# Fitting an antibody to a glutaredoxin domain

How can an antibody cover a patch of exposed hydrophobic side chains while also satisfying the backbone groups and charges around it? That is the problem posed by this site on a glutaredoxin domain-containing protein from Candidatus Omnitrophica bacterium 4484_70.2. All structures and outcomes here are computed, and none has been tested by experiment.

Target: MTNLKKDIYLKLMEEIILFSGEGCPACDEVKKHLKNPSRIKIVDVTKDEDYARLAFENDILAIPTVAIKTSDGIKKCELKFEGNTVKAKCGNKEIIL

Starting antibody Fv: VH: EVQLVESGGGLVKPGGSLRLSCAASGFTFGNYAYSWVRQTPEKRLEWVATIWFGGSITYFPDSVQGRFTISRDNAKNSLYLQMNSLRAEDTAVYYCARLYQSNGDEEGFSWGQGTTVTVSS VL: DIVMTQTPLSLSVTPGQPASISCKSSQSLVKSDGDNRLNWYLQKPGQSPQLLIYLASKRASGVPDRFSGSGSGTDFTLKISRVEAEDVGVYYCLQSYSLLRTFGGGTKVEIK

The two are predicted to dock like this:
């Protein structure tokens, strides 16, 4: 299996999105503590109208908010700090961010 | 503590205008979407405006579209509702509401004490 | 607009007895994820509405287990297994299926 084929497979399983924006200290704290920033799509709902609309259409009522995008839609996660580690609890699943 | 304080209500004749203000404290204002919700004398709750992060996305029901404008000033921790061409059916207590979410998909809102708008001849 | 019809308009309940409130929507509130976009709120005197139930059947944080929600599609029910004095107020259902969020007309619950 080629690396490109593997990358496509992983993207089709889950996409982790951090909804953020400018002038958001709590967003900055999350970004500082990311262990795997290359796995997380960070979007700016204050500058990019397409992402602001995505947040609006999926009832993202506050930032920062972490969500998982799958073929079935967007699932919002509970964001938690444990020491210098930030985690997302998405239903029964926890992800170290 | 989350605090929202509405002001600017009063008595106005049909066709008149009012500007409502909402001062927020106890949280980071810019991190939330906000709504104006009104409660009629019959105790019905009606959503009348929502403003999204940054302020460029706004949303209104048909009953007030074109007459009401919502704005936010994140630097002043303030939300505004400009109401024009007021009608008797706009009579209500107006609340500014912070929209929030917890546990990922649990959503709610909190509001202040409200400001009363009365539209009559 | 999605019309939300709530019954009864009021309930007078003996303490410790059950209460039941109905909410009907003019269209289905089920989204593609299988969840119903229907919430229940309690407005106590002088307070903002407090979330009780979300996604039709899930209790919000800190809400006692005497509150339960059920139903699917267009028909939803809030039940209080034993009404207490602190439960008095006006109950509202709210649909979040559409961008035009709409409330039910409210149900006043009081102790007799």
């Amino acid at each position: 299996m080629t690396n490109l084929k593997k990358d496509i497979y992983l993207k089709l399983m889950e996409e982790i999105i951090l909804f953020s924006g400018e002038g958001c200290p709590a967003c900055d704290e999350v970004k500082k503590h990311l262990k795997n920033p290359s796995r997380i799509k960070i979007v700016d709902v204050t500058k990019d109208e397409d992402y602001a609309r995505l947040a609006f259409e999926n009832d993202i009522l506050a930032i920062p908010t972490v969500a998982i995008k799958t073929s079935d839609g967007i699932k919002k996660c509970e964001l938690k700090f444990e020491g210098n580690t930030v985690k997302a609890k998405c239903g029964n699943k926890e992800i170290i961010l | 503590e989350v605090q929202l304080v509405e002001s600017g209500g009063g008595l106005v004749k049909p066709g008149g205008s009012l500007r409502l203000s909402c001062a927020a404290s106890g949280f980071t204002f810019g991190n939330y979407a906000y709504s104006w919700v009104r409660q009629t004398p019959e105790k019905r709750l009606e959503w009348v405006a929502t403003i999204w992060f940054g302020g460029s996305i706004t949303y209104f029901p048909d009953s007030v579209q074109g007459r009401f404008t919502i704005s936010r000033d994140n630097a002043k921790n303030s939300l505004y509702l400009q109401m024009n061409s007021l009608r008797a059916e706009d009579t209500a207590v107006y609340y500014c509401a912070r929209l929030y979410q917890s546990n990922g998909d649990e959503e709610g809102f909190s509001w202040g004490q409200g400001t009363t708008v009365t539209v009559s001849s | 607009d999605i019309v939300m019809t709530q019954t009864p308009l009021s309930l007078s309940v003996t303490p410790g007895q059950p209460a039941s409130i109905s909410c009907k929507s003019s269209q289905s509130l089920v989204k593609s994820d299988g969840d119903n976009r229907l919430n229940w709120y309690l407005q106590k005197p002088g307070q903002s509405p407090q979330l009780l139930i979300y996604l039709a059947s899930k209790r919000a944080s800190g809400v006692p287990d005497r509150f339960s929600g059920s139903g699917s599609g267009t028909d939803f029910t809030l039940k209080i297994s034993r009404v207490e004095a602190e439960d008095v107020g006006v109950y509202y259902c709210l649909q979040s299926y559409s961008l035009l969020r709409t409330f039910g007309g409210g149900t006043k619950v009081e102790i007799k």

Binder residues are marked HC (heavy chain) or LC (light chain), and unmarked residues are the target's. Numbering is sequential along each chain. Each trial alters the baseline, the best design so far.

## Trial 1

HC N31, in CDR-H1, rests against I63 and shares a backbone hydrogen bond with it. What does HC N31S do?

Prediction: The modelled interface holds steady, and the baseline stays. Serine keeps both interactions, so the amide side chain seems dispensable.

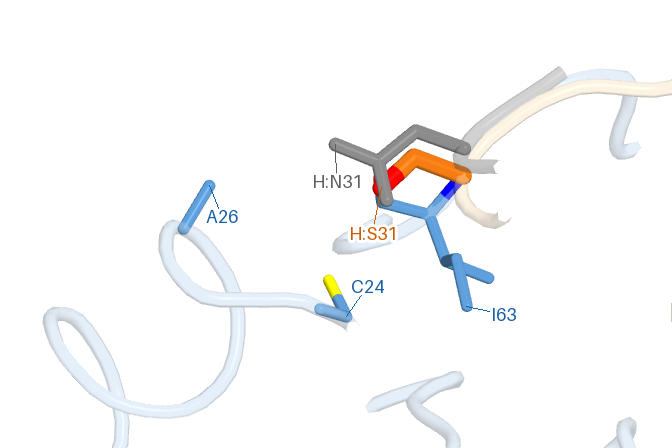
HC N31S near C24, A26 and I63, with the old side chain gray, the new one orange and target residues blue. The close-ups each come from a single predicted structure, whose polar contacts are dashed; the text counts only contacts that most of the models share.

## Trial 2

HC N103, in CDR-H3, only grazes E78. How does HC N103G fare?

Prediction: The modelled interface is essentially unchanged, as is the baseline. Glycine makes no lasting contact, but there is probably little to lose here.

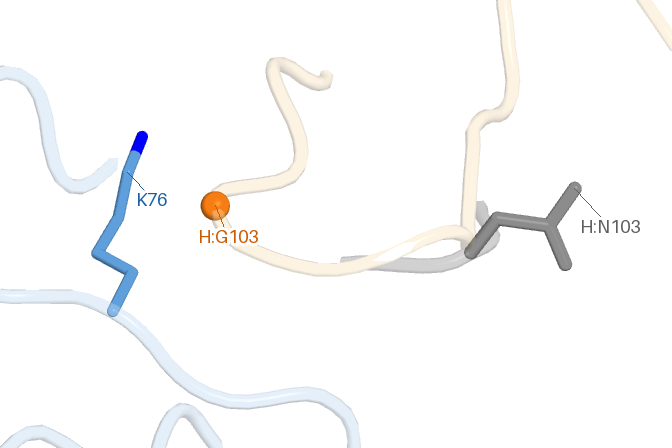
HC N103G near K76, with the old binder laid onto the new pose.

## Trial 3

HC N31 contacts I63, HC W52 covers F56 and L61, and HC Y59 and LC L99 also meet F56. What follows from HC N31F, HC W52R, HC Y59H and LC L99N?

Prediction: The modelled interface deteriorates, with no reliable pose. Surrounding F56 with more polar groups may be costly, though no single change can be blamed.

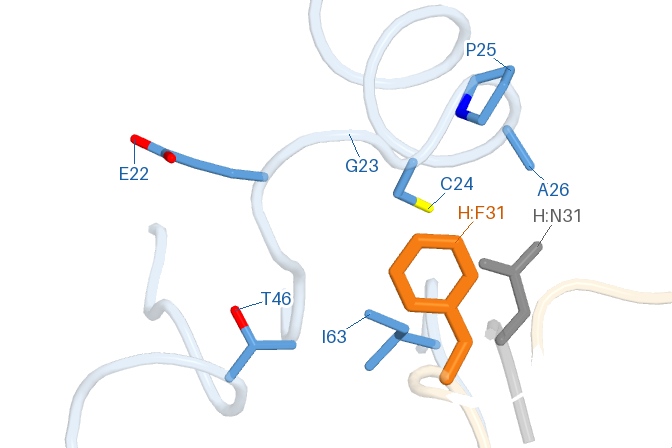
HC N31F beside G23, C24, P25 and I63.

## Trial 4

HC G54, in CDR-H2, scarcely reaches T46. What happens with HC G54L?

Prediction: The modelled interface improves, and this becomes the baseline. Leucine lies against E49 and A52, probably burying helix surface that glycine leaves open.

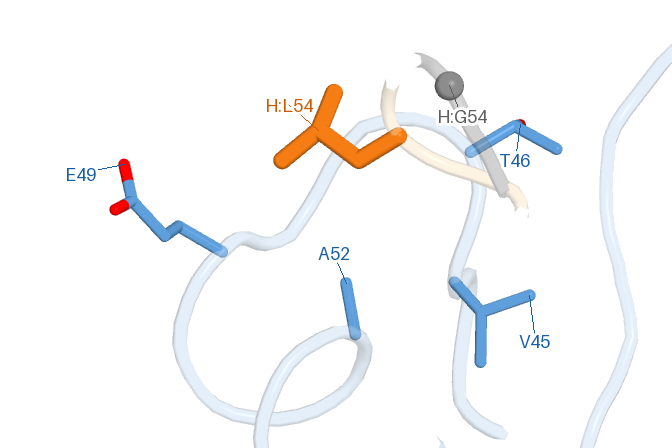
HC G54L near V45, T46, E49 and A52, with the old binder laid onto the new pose.

## Trial 5

HC A33, in CDR-H1, touches L61 and hydrogen-bonds to it backbone to backbone. What is the effect of HC A33D?

Prediction: The modelled interface deteriorates sharply, and no dependable pose emerges. A carboxylate pressed against leucine would likely shed water without gaining a partner.

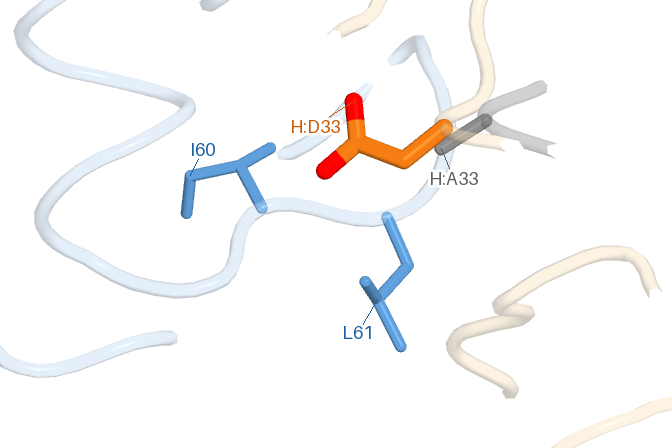
HC A33D near I60 and L61, laid onto the earlier design's pose.

## Trial 6

LC L99, in CDR-L3, leans on F56. Where does LC L99D lead?

Prediction: The modelled interface stays about level, so the baseline stands. Aspartate only brushes F56, while a new salt bridge between HC D105 and K75 may offset the lost packing.

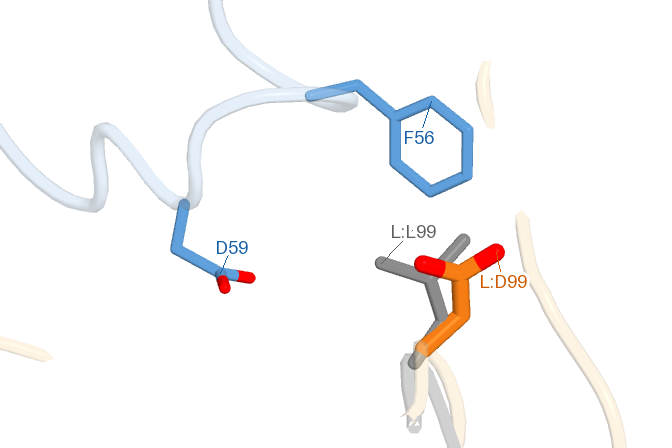
LC L99D near F56 and D59.

## Trial 7

HC N31 contacts C24 and I63, HC F53 spans V45 and I60 through I63, HC Y100 skims L61, and LC L99 meets F56. What of HC N31S, HC F53I, HC Y100S and LC L99K together?

Prediction: The modelled interface improves greatly, and all four enter the baseline. LC K99 keeps the packing on F56, hydrogen-bonds to its backbone and forms a salt bridge with D59. HC I53 covers L61 and A62, HC S31 holds I63, and HC S100 makes little contact. Lysine's hydrocarbon stem and charged tip plausibly suit its neighbours, but its contribution is not isolated.

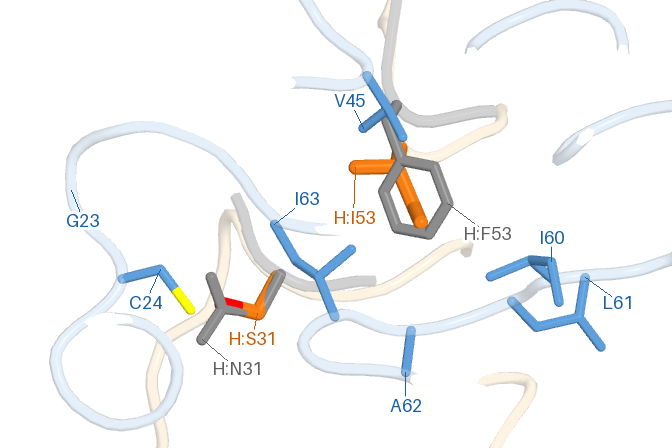
HC F53I and HC N31S near C24, V45, L61, A62 and I63.

## Trial 8

HC Y32 sits on A62, HC A33 on L61 and HC Y59 on F56, while HC G104 grazes A62 and T65. How do HC Y32I, HC A33L, HC Y59H and HC G104R play out?

Prediction: The modelled interface deteriorates severely. HC I32 and HC L33 reach more hydrophobic residues, but the pose shifts and the backbone bonds to L61 and I63 disappear. Extra bulk at HC 33 may be prying the backbones apart.

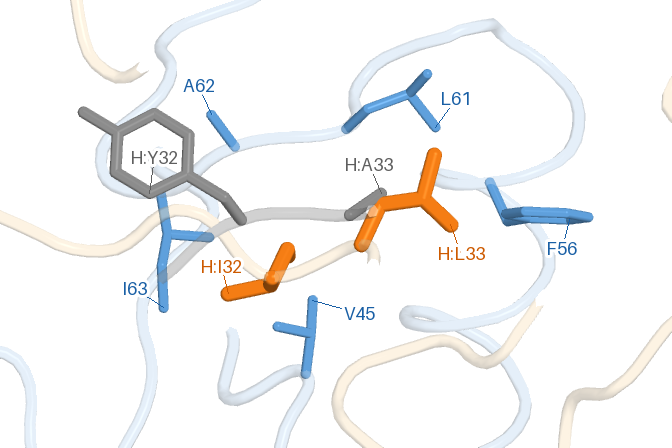
HC Y32I and HC A33L near F56, L61, A62 and I63.

## Trial 9

HC L99, in CDR-H3, presses on L61. What comes of HC L99I?

Prediction: The modelled interface deteriorates sharply. Isoleucine still touches L61, yet the binder moves. Branching closer to the backbone may be responsible, though the contacts alone do not explain so large an effect.

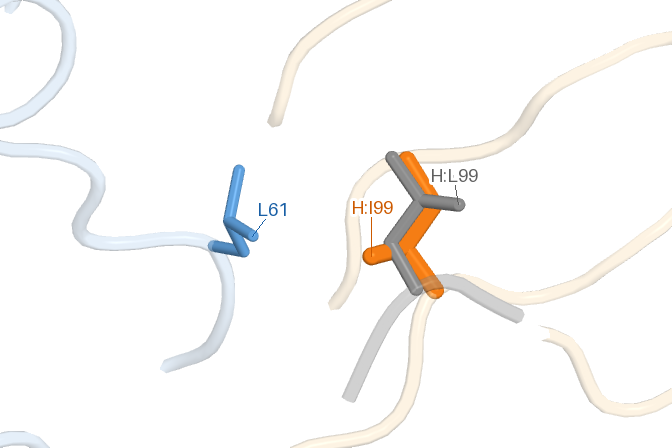
HC L99I beside L61.

## Trial 10

HC I57 contacts F56. HC T28 lightly touches G23 and P25, as HC G104 does A62 and T65, and LC D33 does I74 and K75. What do HC T28L, HC I57L, HC G104P and LC D33S bring?

Prediction: A large deterioration of the modelled interface follows. HC L28 gains P25, HC L57 gains A52 and R53, and HC P104 lies along K76 to E78. However, HC I53 leaves L61 and LC K31 loses its salt bridge with D59, perhaps trading central contacts for peripheral ones.

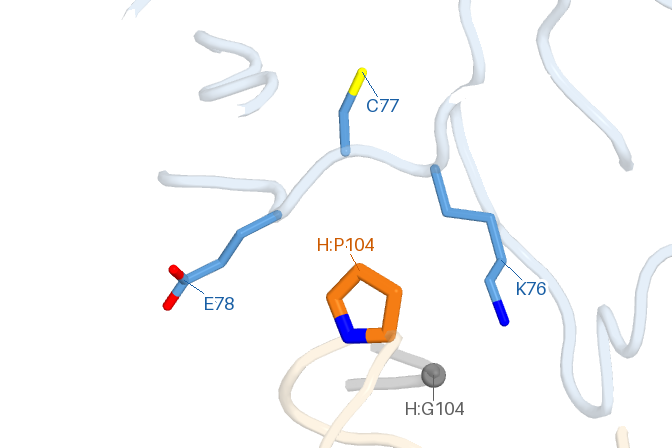
HC G104P near K76, C77 and E78, with the old binder laid onto the new pose.

## Trial 11

HC W52, in CDR-H2, contacts V45, A52, A55 and F56 and hydrogen-bonds to the I60 backbone. What does HC W52A do?

Prediction: The modelled interface improves, giving a new baseline. Alanine keeps only F56, but HC T50 now reaches F56, HC I53 reaches V45 and HC L54 reaches E49. Removing the large ring probably lets the whole loop settle against the target.

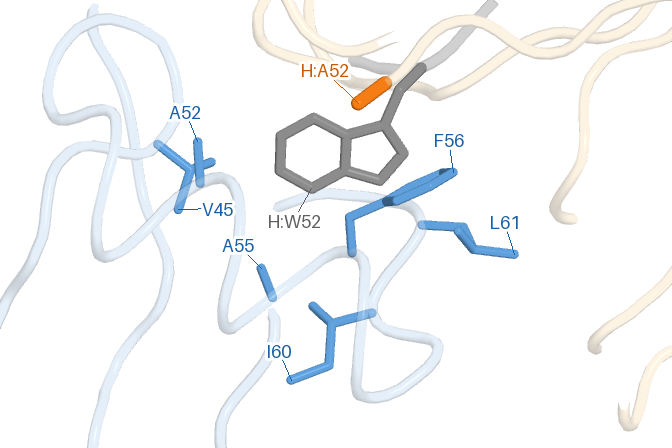
HC W52A near V45, A52, A55, F56 and I60.

## Trial 12

HC S31 touches I63 and bonds to its backbone. How does HC S31Y fare?

Prediction: The modelled interface deteriorates. Tyrosine keeps I63, packs along G23 to P25 and hydrogen-bonds to that loop. Elsewhere, HC E107 loses its salt bridge with K76 and LC K99 its packing on F56, suggesting that the ring nudges the binder out of place.

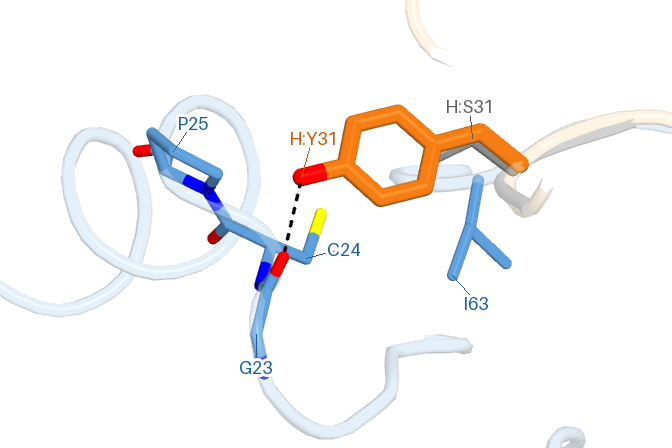
HC S31Y near G23, C24, P25 and I63.

## Trial 13

HC T28 skims G23 and P25, HC S31 holds I63, HC I53 covers V45 and L61 through I63, and HC L54 meets E49 and A52. What results from HC T28H, HC S31K, HC I53P and HC L54V?

Prediction: The modelled interface deteriorates badly, leaving no trustworthy pose. Proline and the shorter valine may spoil CDR-H2 packing, although the four effects cannot be separated.

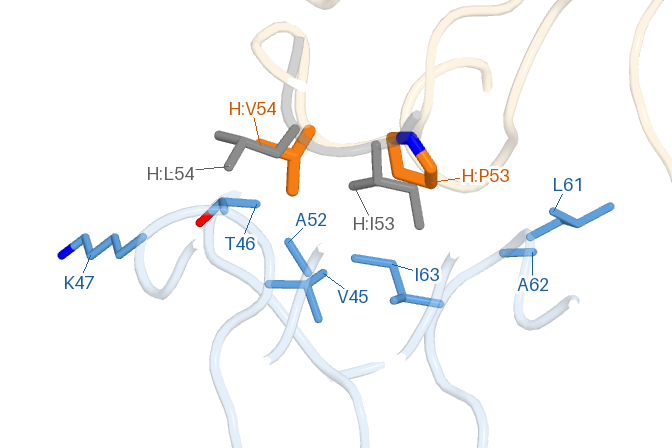
HC I53P and HC L54V near V45, A52, L61, A62 and I63.

## Trial 14

HC A33 and HC L99 flank L61, LC S32 grazes D72, and LC K99 engages F56 and D59. What about HC A33F, HC L99Y, LC S32N and LC K99R?

Prediction: The modelled interface deteriorates. Both rings touch L61, possibly crowding out HC I53, which loses it. LC R99 stays on F56 but lacks lysine's hydrogen bond and salt bridge.

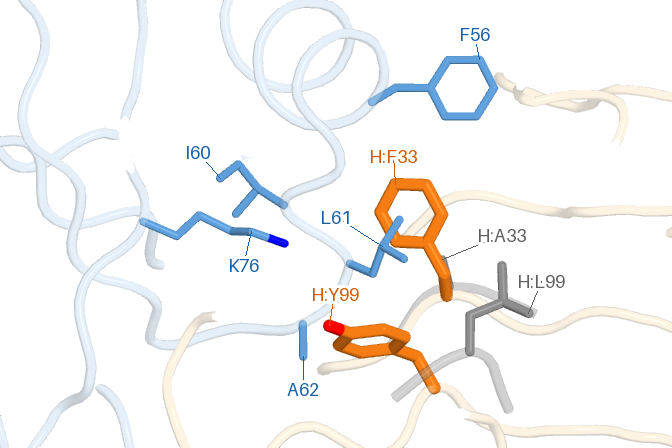
HC A33F and HC L99Y near F56, L61 and A62.

## Trial 15

HC Y32 rests on A62, HC Y59 on F56 and HC L99 on L61, while LC R37 pairs with D59. What happens with HC Y32V, HC Y59W, HC L99I and LC R37Q?

Prediction: Here the modelled interface deteriorates. The new HC residues keep their partners, but glutamine gives up the salt bridge. That loss may contribute, as may HC L99I, which is unfavorable on its own.

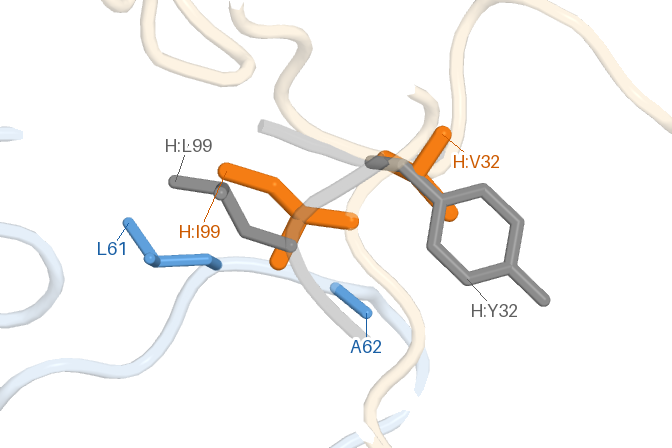
HC Y32V and HC L99I near L61 and A62.

## What the target wants

The best design comes from trial 11, and its modelled interface is confident and greatly improved over the start. It carries HC N31S, HC W52A, HC F53I, HC G54L, HC Y100S and LC L99K.

Final design: VH: EVQLVESGGGLVKPGGSLRLSCAASGFTFGSYAYSWVRQTPEKRLEWVATIAILGSITYFPDSVQGRFTISRDNAKNSLYLQMNSLRAEDTAVYYCARLSQSNGDEEGFSWGQGTTVTVSS VL: DIVMTQTPLSLSVTPGQPASISCKSSQSLVKSDGDNRLNWYLQKPGQSPQLLIYLASKRASGVPDRFSGSGSGTDFTLKISRVEAEDVGVYYCLQSYSKLRTFGGGTKVEIK

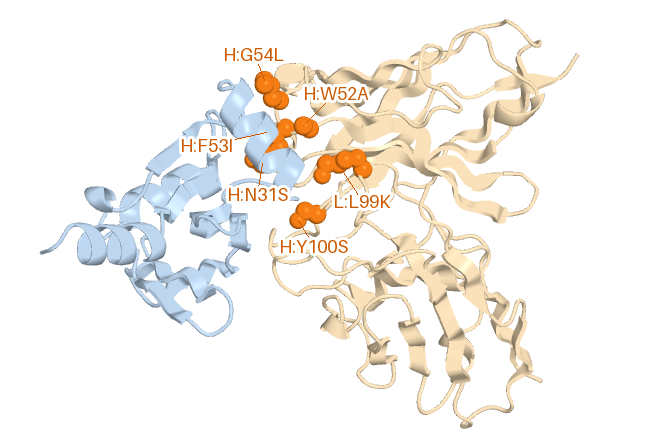
The final complex, with the target pale blue, the binder pale orange and changed side chains as orange spheres.

The predictions favor compact residues at HC 31 and HC 33, whose backbones bond to I63 and L61, and leucine at HC 99 against L61. In CDR-H2 they favor alanine at HC 52 beside aliphatic side chains at HC 53 and HC 54, covering V45, L61 through I63, and the helix at E49 and A52. F56 is enclosed by HC T50, HC A52, HC I57 and HC Y59. Around this core, the preferred design has complementary charges: LC K31, LC R37 and LC K99 at D59, and HC E107 at K76.

They disfavor aspartate at HC 33, isoleucine at HC 99, and large rings at HC 31 or HC 52. Bulk at HC 33 is also suspect, though tried only in combinations. Added contacts at the rim appear to be a poor exchange when they disturb the fit around F56, D59 and L61.